# Nanobody mutations against Limimaricola hongkongensis polyphosphate kinase

The target is polyphosphate kinase from Limimaricola hongkongensis, possibly a single domain of it. Its binding site spans helices, strands and loops, and mixes acidic side chains with aromatic ones. The binder is a 124-residue nanobody. All structures and binding effects described here come from computation, and none has been measured.

Target sequence: MIMRALLSSLVFSVACAGAAVRAHPHVFVDAGFELLFDAKGQLSAVRIDWAYDEFYSLMLIEENGLDNDGDGTPEQAALDAYAGHDVDWAAGFPGDFDLEQGGEAVVLDGPVMHRARFEQGRVVTSHVRPLAAPLDMTDGAVIARAYDPSYFVAYDVPVAPAISGRTGCTLDREAVDYGAAEAEYADRLAAIDATSDPFEQVDLPDIGVMFADRFVLTCAPFS

Starting nanobody sequence: QVQLQQSGGGLVQAGGSLRLSCAASGRTSSRYPMGWFRQAPGKEREFVGGIGRYGSSTTYADSVRGRFTISRDDAKATVYLQMNSLKPEDTAVYYCATTMWSMVPEDEEEYLIWGQGTQVTVSS

This is the structural model for those sequences.
């Protein structure tokens, strides 16, 4: 689970009962991923990187004691110990990344190979998700998406994802209309403000997917 | 270590136009929602308008709606305030700021990093 409660405690000064909660604090993450093929030419794993925004990175550093000498740069030993703890995988965090082939969800195994680093003001974590069973690309295109269904974390994929372990594949980005998605999110938030119940939590389960580009992986026959 | 560098202010006659710029430096995401505020002499700082993460959601104070336009160029990490049909009451120091909120808030207390301010003076 992303630490949404910590954002609330760090970002907000408690004012008088404000009905101005039209939005919620975000975590902004630049995601990267690499599609990993095995020697048989099958898709077998994905490596995922999360570069947290600068404000959330400061919170992670403070809450987890990552900068023990206080020089503004977390120690690599502390980052190594922190790796894999940016989300609560043991509590069933789903991964904010999905694959599908032929309209069917692809099962990803639990993460391995956790790493963490500090890069230009941002905490960057990485992990590898093995596929539960390798995918044969002759069975159709694979679609990848990085998103949080609740849109508490706003993911972007600023760099073209990588492919490793074979040739003959292409990865095409089908970008969403971000402006239309942003407008729809604003409309749904305005509908929340139309209620007079400050304690009513509105479930927006399909918001995050509206911001998720589709990355379409296709491969020529493996030889 | 996000920093916002403002430019584009100055003196203009009533009815004229100015464009303010707010450029983010450092390695911050240029995709933060952004707001513009202004403070006239002897008055409280007030919300002017703001722009969402992707540039399509804009909000404006009633006093500037139809005259001011906010846009963003993510390749340059820059947000613009285009001010047209300027009036003497638009005279103020203008500030840009970033927020972590999913949509642009109007309350200045929800903004984390502020630009240094740009003077705009509209003469009659």
């Amino acid at each position: 689970m992303i630490m949404r409660a910590l954002l609330s405690s760090l970002v907000f000064s408690v004012a008088c009962a404000g009905a101005a909660v039209r939005a919620h604090p975000h975590v902004f993450v630049d995601a990267g991923f690499e599609l990993l093929f095995d020697a048989k030419g099958q898709l077998s794993a994905v490596r995922i990187d999360w570069a947290y925004d600068e404000f959330y990175s400061l919170m992670l550093i403070e809450e987890n004691g990552l900068d023990n000498d206080g020089d503004g740069t977390p120690e690599q030993a502390a980052l190594d110990a922190y790796a894999g703890h940016d989300v609560d995988w043991a509590a069933g965090f789903p991964g904010d990344f999905d694959l599908e082939q032929g309209g069917e969800a692809v099962v990803l195994d639990g993460p391995v190979m956790h790493r963490a680093r500090f890069e230009q003001g941002r905490v960057v974590t990485s992990h590898v998700r093995p596929l539960a069973a390798p995918l044969d690309m002759t069975d159709g295109a694979v679609i990848a998406r990085a998103y949080d269904p609740s849109y508490f974390v706003a993911y972007d994929v600023p760099v073209a994802p990588a492919i490793s372990g074979r040739t003959g594949c292409t990865l095409d980005r089908e970008a969403v209309d971000y402006g239309a998605a942003e407008a729809e999110y604003a409309d749904r938030l305005a509908a929340i403000d139309a209620t007079s119940d400050p304690f009513e939590q509105v479930d927006l389960p399909d918001i995050g997917v509206m911001f998720a580009d589709r990355f379409v992986l296709t491969c020529a026959p493996f030889s | 270590q996000v920093q916002l560098q403002q430019s584009g202010g100055g003196l203009v006659q009533a009815g004229g136009s100015l464009r303010l710029s707010c450029a983010a430096s450092g390695r911050t995401s240029s995709r933060y929602p952004m707001g513009w505020f202004r403070q006239a002499p002897g008055k409280e700082r007030e919300f002017v308008g703001g722009i969402g993460r992707y540039g399509s959601s804009t909000t404006y104070a009633d006093s500037v709606r139809g005259r001011f336009t906010i846009s963003r160029d993510d390749a340059k990490a820059t947000v613009y305030l285009q001010m047209n049909s300027l009036k003497p009451e638009d005279t103020a120091v203008y500030y840009c700021a970033t927020t972590m909120w999913s949509m642009v808030p109007e309350d200045e207390e929800e903004y984390l990093i502020w630009g240094q301010g740009t003077q705009v003076t509209v003469s009659s």

Residues are numbered sequentially along each chain, without an antibody numbering scheme. In the starting complex, the binder's CDR1 loop meets target D30, D156, F28 and D53 to F55. CDR2 lies against D156 and the helix carrying E182, while CDR3 reaches the A23 to H26 loop, F55 and the helical surface around Y185. Each variant is made from the running best and compared with it.

1. S56->G with S57->I, in CDR2, gives a large predicted improvement on the starting design. Binder S56 touches target G179 and hydrogen bonds to its backbone and to E182, whereas glycine keeps only a backbone bond to E182. At position 57, isoleucine gives up serine's backbone bond to E182 but extends the packing from that residue to A183 and A186. Binder G55 also gains a backbone bond to E182, although CDR3 loses some contacts. A flexible turn followed by a hydrophobic side chain plausibly suits this alanine-rich helix, but the mutations cannot be credited separately. Both are carried forward.

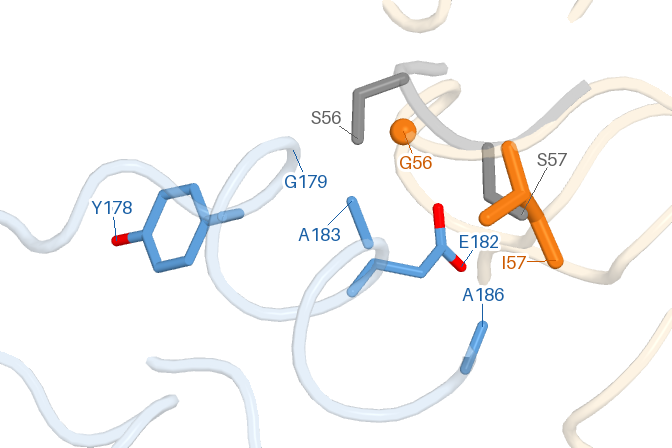
S56->G and S57->I near target G179, E182, A183 and A186, with old side chains in gray, new ones in orange and target residues in blue. Only one of the repeated predictions is pictured each time, with dashes for its possible hydrogen bonds; only those that persist from model to model count as bonds in the text.

2. I57->G in CDR2 with S102->G in CDR3 greatly weakens predicted binding. In the running best, binder I57 rests on the target's E182 helix, and S102 contacts target H26 and hydrogen bonds to Y185. The variant has no reliable modelled pose. Removing both side chains probably costs packing and loosens both loops, though either change could dominate. Neither is kept.

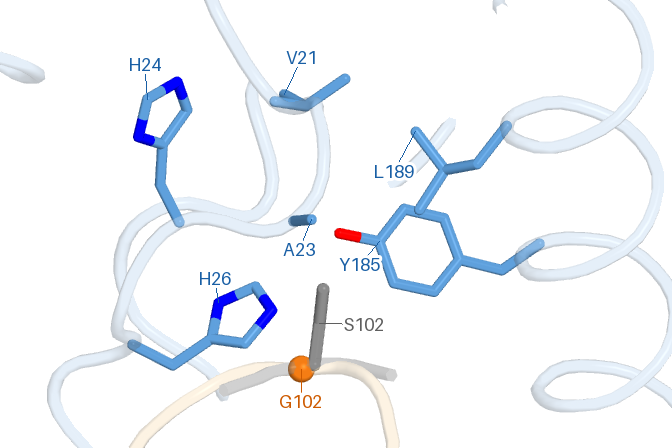
S102->G near target H24, H26, Y185 and L189, with the variant superimposed on the earlier design's pose.

3. Next is R31->Y in CDR1, which is predicted to hurt binding severely. Binder R31 forms a salt bridge with target D156, on a strand. Tyrosine lacks the positive charge that complements this carboxylate, a likely reason why the variant cannot be placed with confidence. Arginine stays.

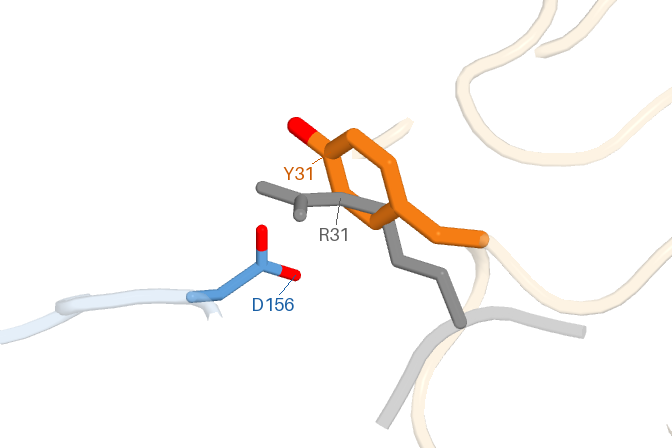
R31->Y near target D156, with the variant superimposed on the earlier design's pose.

4. The binder carrying G52->N in CDR2 and M100->S in CDR3 is predicted to underperform the running best. Binder G52 only grazes target E182, and asparagine packs against it. S100 preserves methionine's backbone hydrogen bond with target H26 but loses its contacts with F28 and F55. A short polar side chain seems a poor partner for those rings, although the asparagine may also contribute to the loss. Both mutations are dropped.

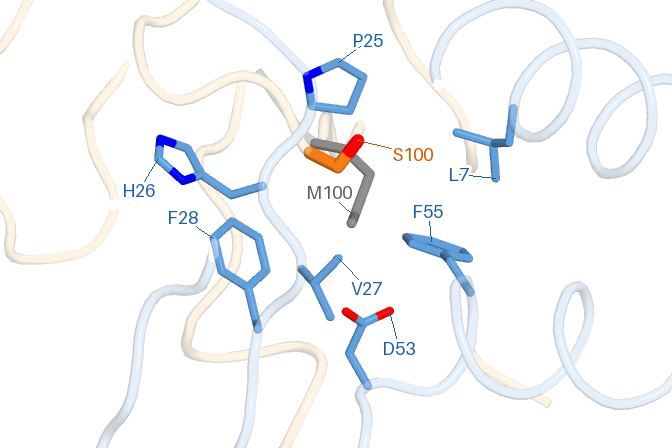
M100->S near target H26, F28, D53 and F55.

5. Y54->S in CDR2 with I113->F in CDR3, set against the running best, leaves a large predicted advantage to the running best. Binder Y54 hydrogen bonds to target D156 and packs against it, Y178, E182 and F211, while I113 touches F55. No dependable pose emerges for the variant. Serine is probably too short to span the strand and helices as tyrosine does, but phenylalanine's share in the result is unknown. Neither is retained.

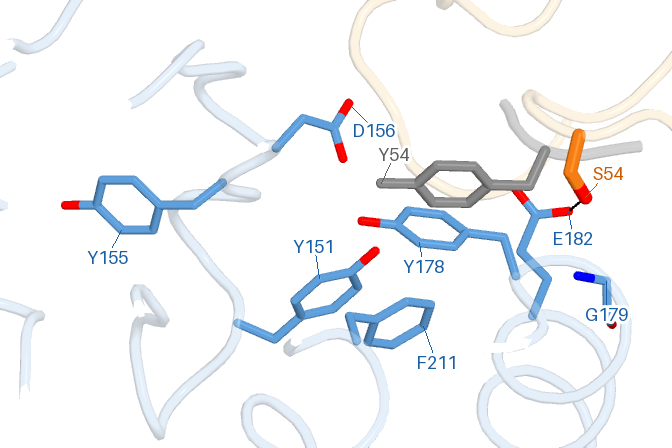
Y54->S near target D156, Y178, E182 and F211.

6. I113->M in CDR3 is a predicted improvement on the running best. Both side chains pack against target F55. Elsewhere, binder S30 gains contact with target D53, and binder M103 regains contact with A186. Flexible, unbranched methionine may settle more easily against the ring, though its unchanged partner leaves the gain only partly explained. M113 is carried forward.

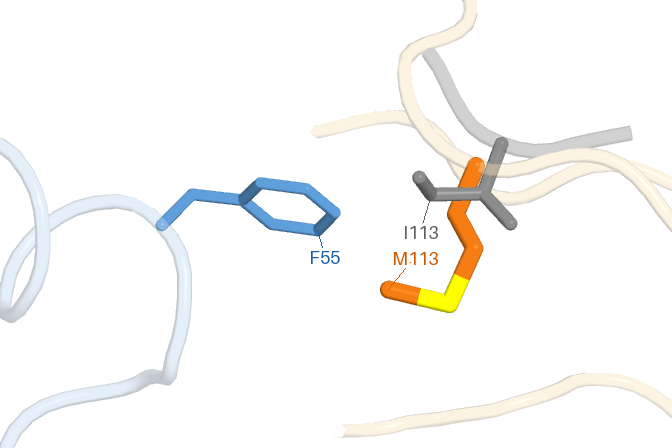
I113->M beside target F55.

7. R31->Y, now in the binder containing M113, greatly weakens predicted binding. The arginine again pairs with target D156 before the mutation, and the tyrosine variant again lacks a trustworthy pose. The same result in both backgrounds supports a need for positive charge here. R31 is retained.

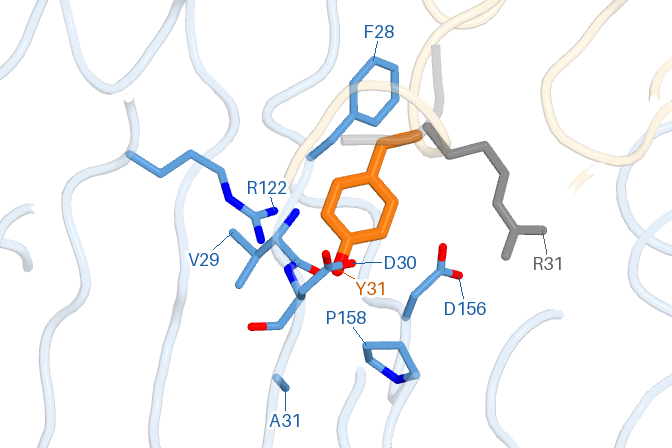
R31->Y near target F28, D30 and D156, with the variant superimposed on the earlier design's pose.

8. Next is S102->Y in CDR3, which is predicted to help binding. Binder S102 hydrogen bonds to target H26 and lies against H26 and Y185. Tyrosine keeps the H26 packing, leaves Y185 and reaches Y151, A154, L189 and D193. It hydrogen bonds to the backbone of Y151, while its own backbone bonds to D193. Its binder neighbors W101 and M103 also gain contact with D193, and M103 with A190. The ring appears to fill a space between the target's loops and helix that serine cannot span. Y102 joins the running best.

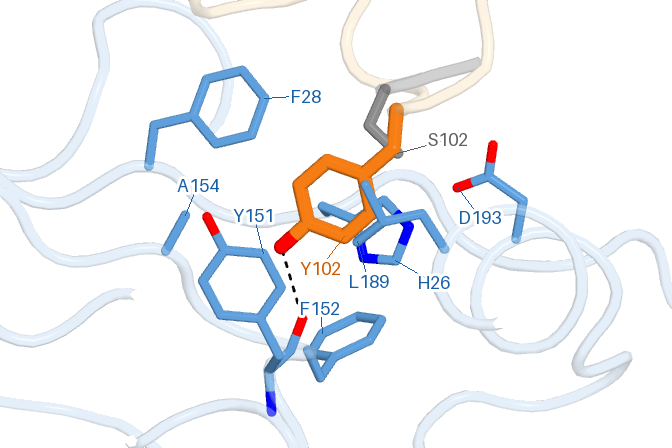
S102->Y near target H26, Y151, A154, L189 and D193.

9. The binder carrying P33->L in CDR1 and Y102->S in CDR3 is predicted to fall far below the running best. Binder P33 packs on target F28, whereas leucine finds no stable partner. S102 returns to target H24, H26 and Y185, giving up tyrosine's wider reach. Binder Y32 also loses its packing on D53 and its bond to the E54 backbone, and framework V2 leaves E54. The reversion probably explains part of the loss, and removing a rigid proline may additionally unsettle CDR1. Both are discarded.

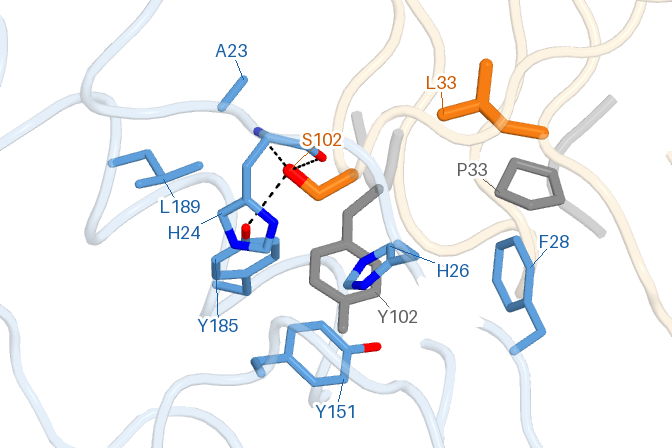
Y102->S and P33->L near target H24, H26, F28, Y151 and Y185.

10. For T98->K in CDR3, the predicted advantage goes to the running best. Binder T98 only brushes target F55, and lysine makes no consistent target contact. The salt bridge between binder E110 and target R22 also disappears. A long, charged side chain at the base of CDR3 may disturb the loop without gaining a partner. T98 stays.

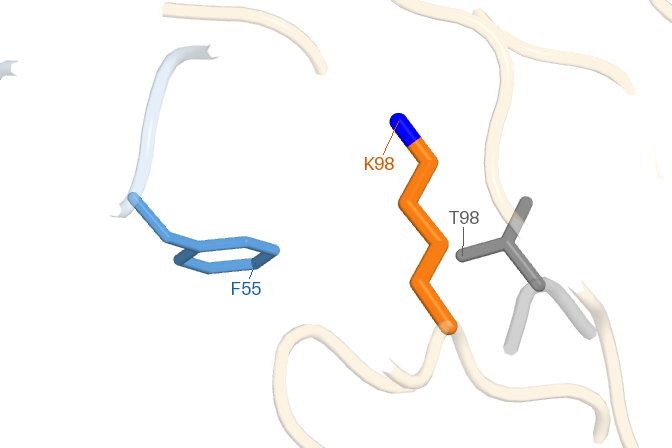
T98->K near target F55.

11. I57->V in CDR2 yields essentially no predicted change from the running best. In this background, both residues pack on target E182 and bond to it through their backbone. The shorter valine loses contact with A186, and binder M103 loses its packing on D193. These contacts seem dispensable, suggesting that either branched hydrophobic residue suits the helix. I57 remains.

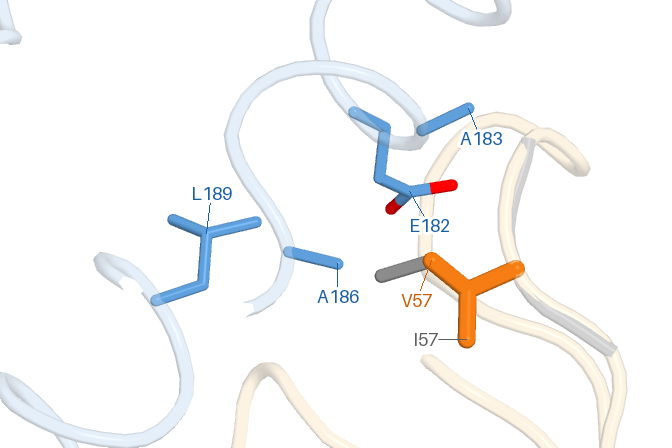
I57->V near target E182, A183 and A186.

12. Y32->V in CDR1 with G56->L in CDR2 sharply weakens predicted binding. Binder Y32 packs against target F28, D53, E54 and F55 and hydrogen bonds to E54, while the G56 backbone bonds to E182. The variant's position on the target is uncertain. Valine lacks tyrosine's ring and hydroxyl, and leucine may strain a turn suited to glycine, so either could be responsible. Neither is kept.

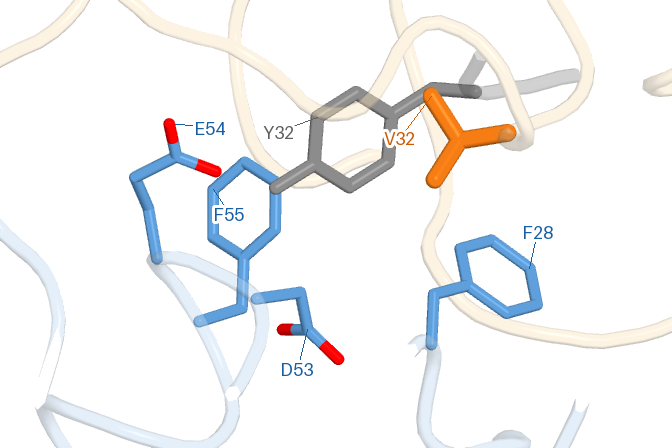
Y32->V near target F28, D53, E54 and F55, with the variant superimposed on the earlier design's pose.

13. Next is G52->N alone in CDR2, which is predicted to hurt binding severely. Asparagine forms a hydrogen bond to target E182, which glycine hardly reaches. Binder R53 gains contact with target A154 as Y102 loses it. Y102 also picks up F28 and shifts its Y151 bond away from the backbone, while M103 leaves A186. These exchanges do not readily explain so large a loss. Asparagine may distort CDR2, which would also fit variant 4. G52 stays.

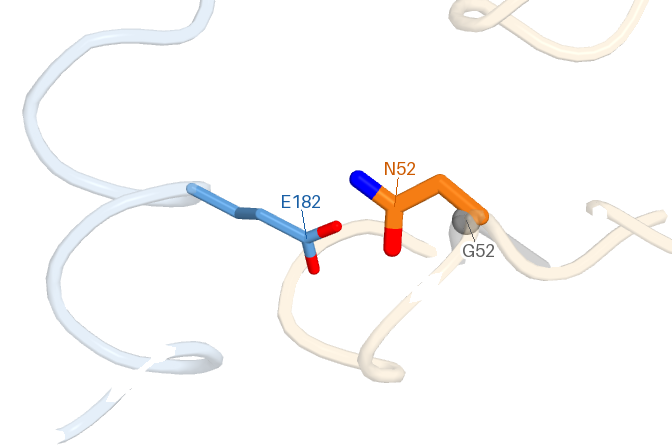
G52->N beside target E182.

14. The binder carrying R53->M in CDR2 is predicted to underperform the running best by a wide margin. Methionine preserves arginine's packing on target F28 and backbone bond to E182, and adds contact with Y151. However, the salt bridge to D156 is gone, and binder Y54 loses both its hydrogen bond and its packing there. Extra hydrophobic contact apparently cannot replace the charge pair. R53 is retained.

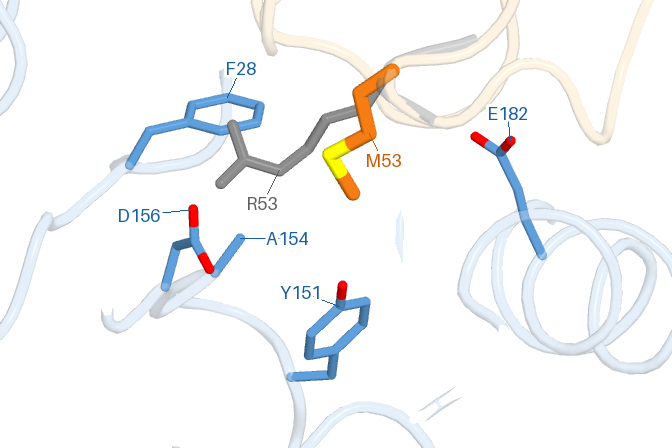
R53->M near target F28, Y151, D156 and E182.

The best design overall is variant 8, carrying S56->G, S57->I, S102->Y and I113->M. Its modelled interface is confident, and it is predicted to bind far better than the starting nanobody.

Final sequence: QVQLQQSGGGLVQAGGSLRLSCAASGRTSSRYPMGWFRQAPGKEREFVGGIGRYGGITTYADSVRGRFTISRDDAKATVYLQMNSLKPEDTAVYYCATTMWYMVPEDEEEYLMWGQGTQVTVSS

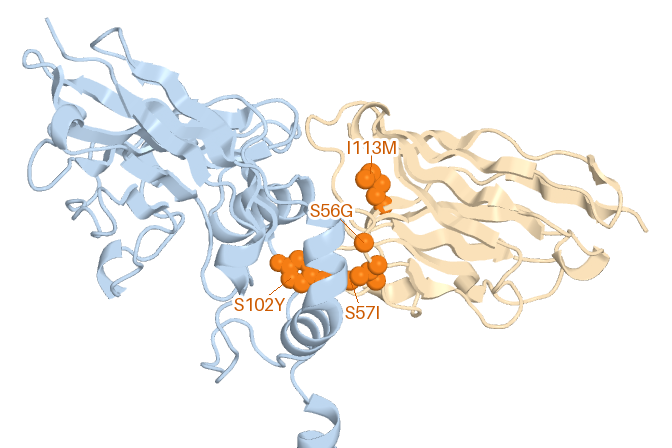
The final complex, with the target in pale blue, the binder in pale orange and side chains that differ from the start as orange spheres.

For this target, the predictions favor arginine at binder positions 31 and 53, both paired with target D156. Along the E182 helix, they favor glycine at 52 and a glycine at 56 followed by isoleucine or valine at 57, with the CDR2 backbone supplying hydrogen bonds. In CDR3, they favor tyrosine at 102, reaching between target H26, Y151 and L189, and methionine at 113 against F55. Binder Y32, P33, Y54 and M100 also appear worth preserving for their packing on the target's aromatic residues, although each was changed only alongside another mutation. The predictions argue against neutralizing either arginine, placing lysine at 98 or shrinking the large interface side chains. They also disfavor asparagine at 52, even when it adds a hydrogen bond.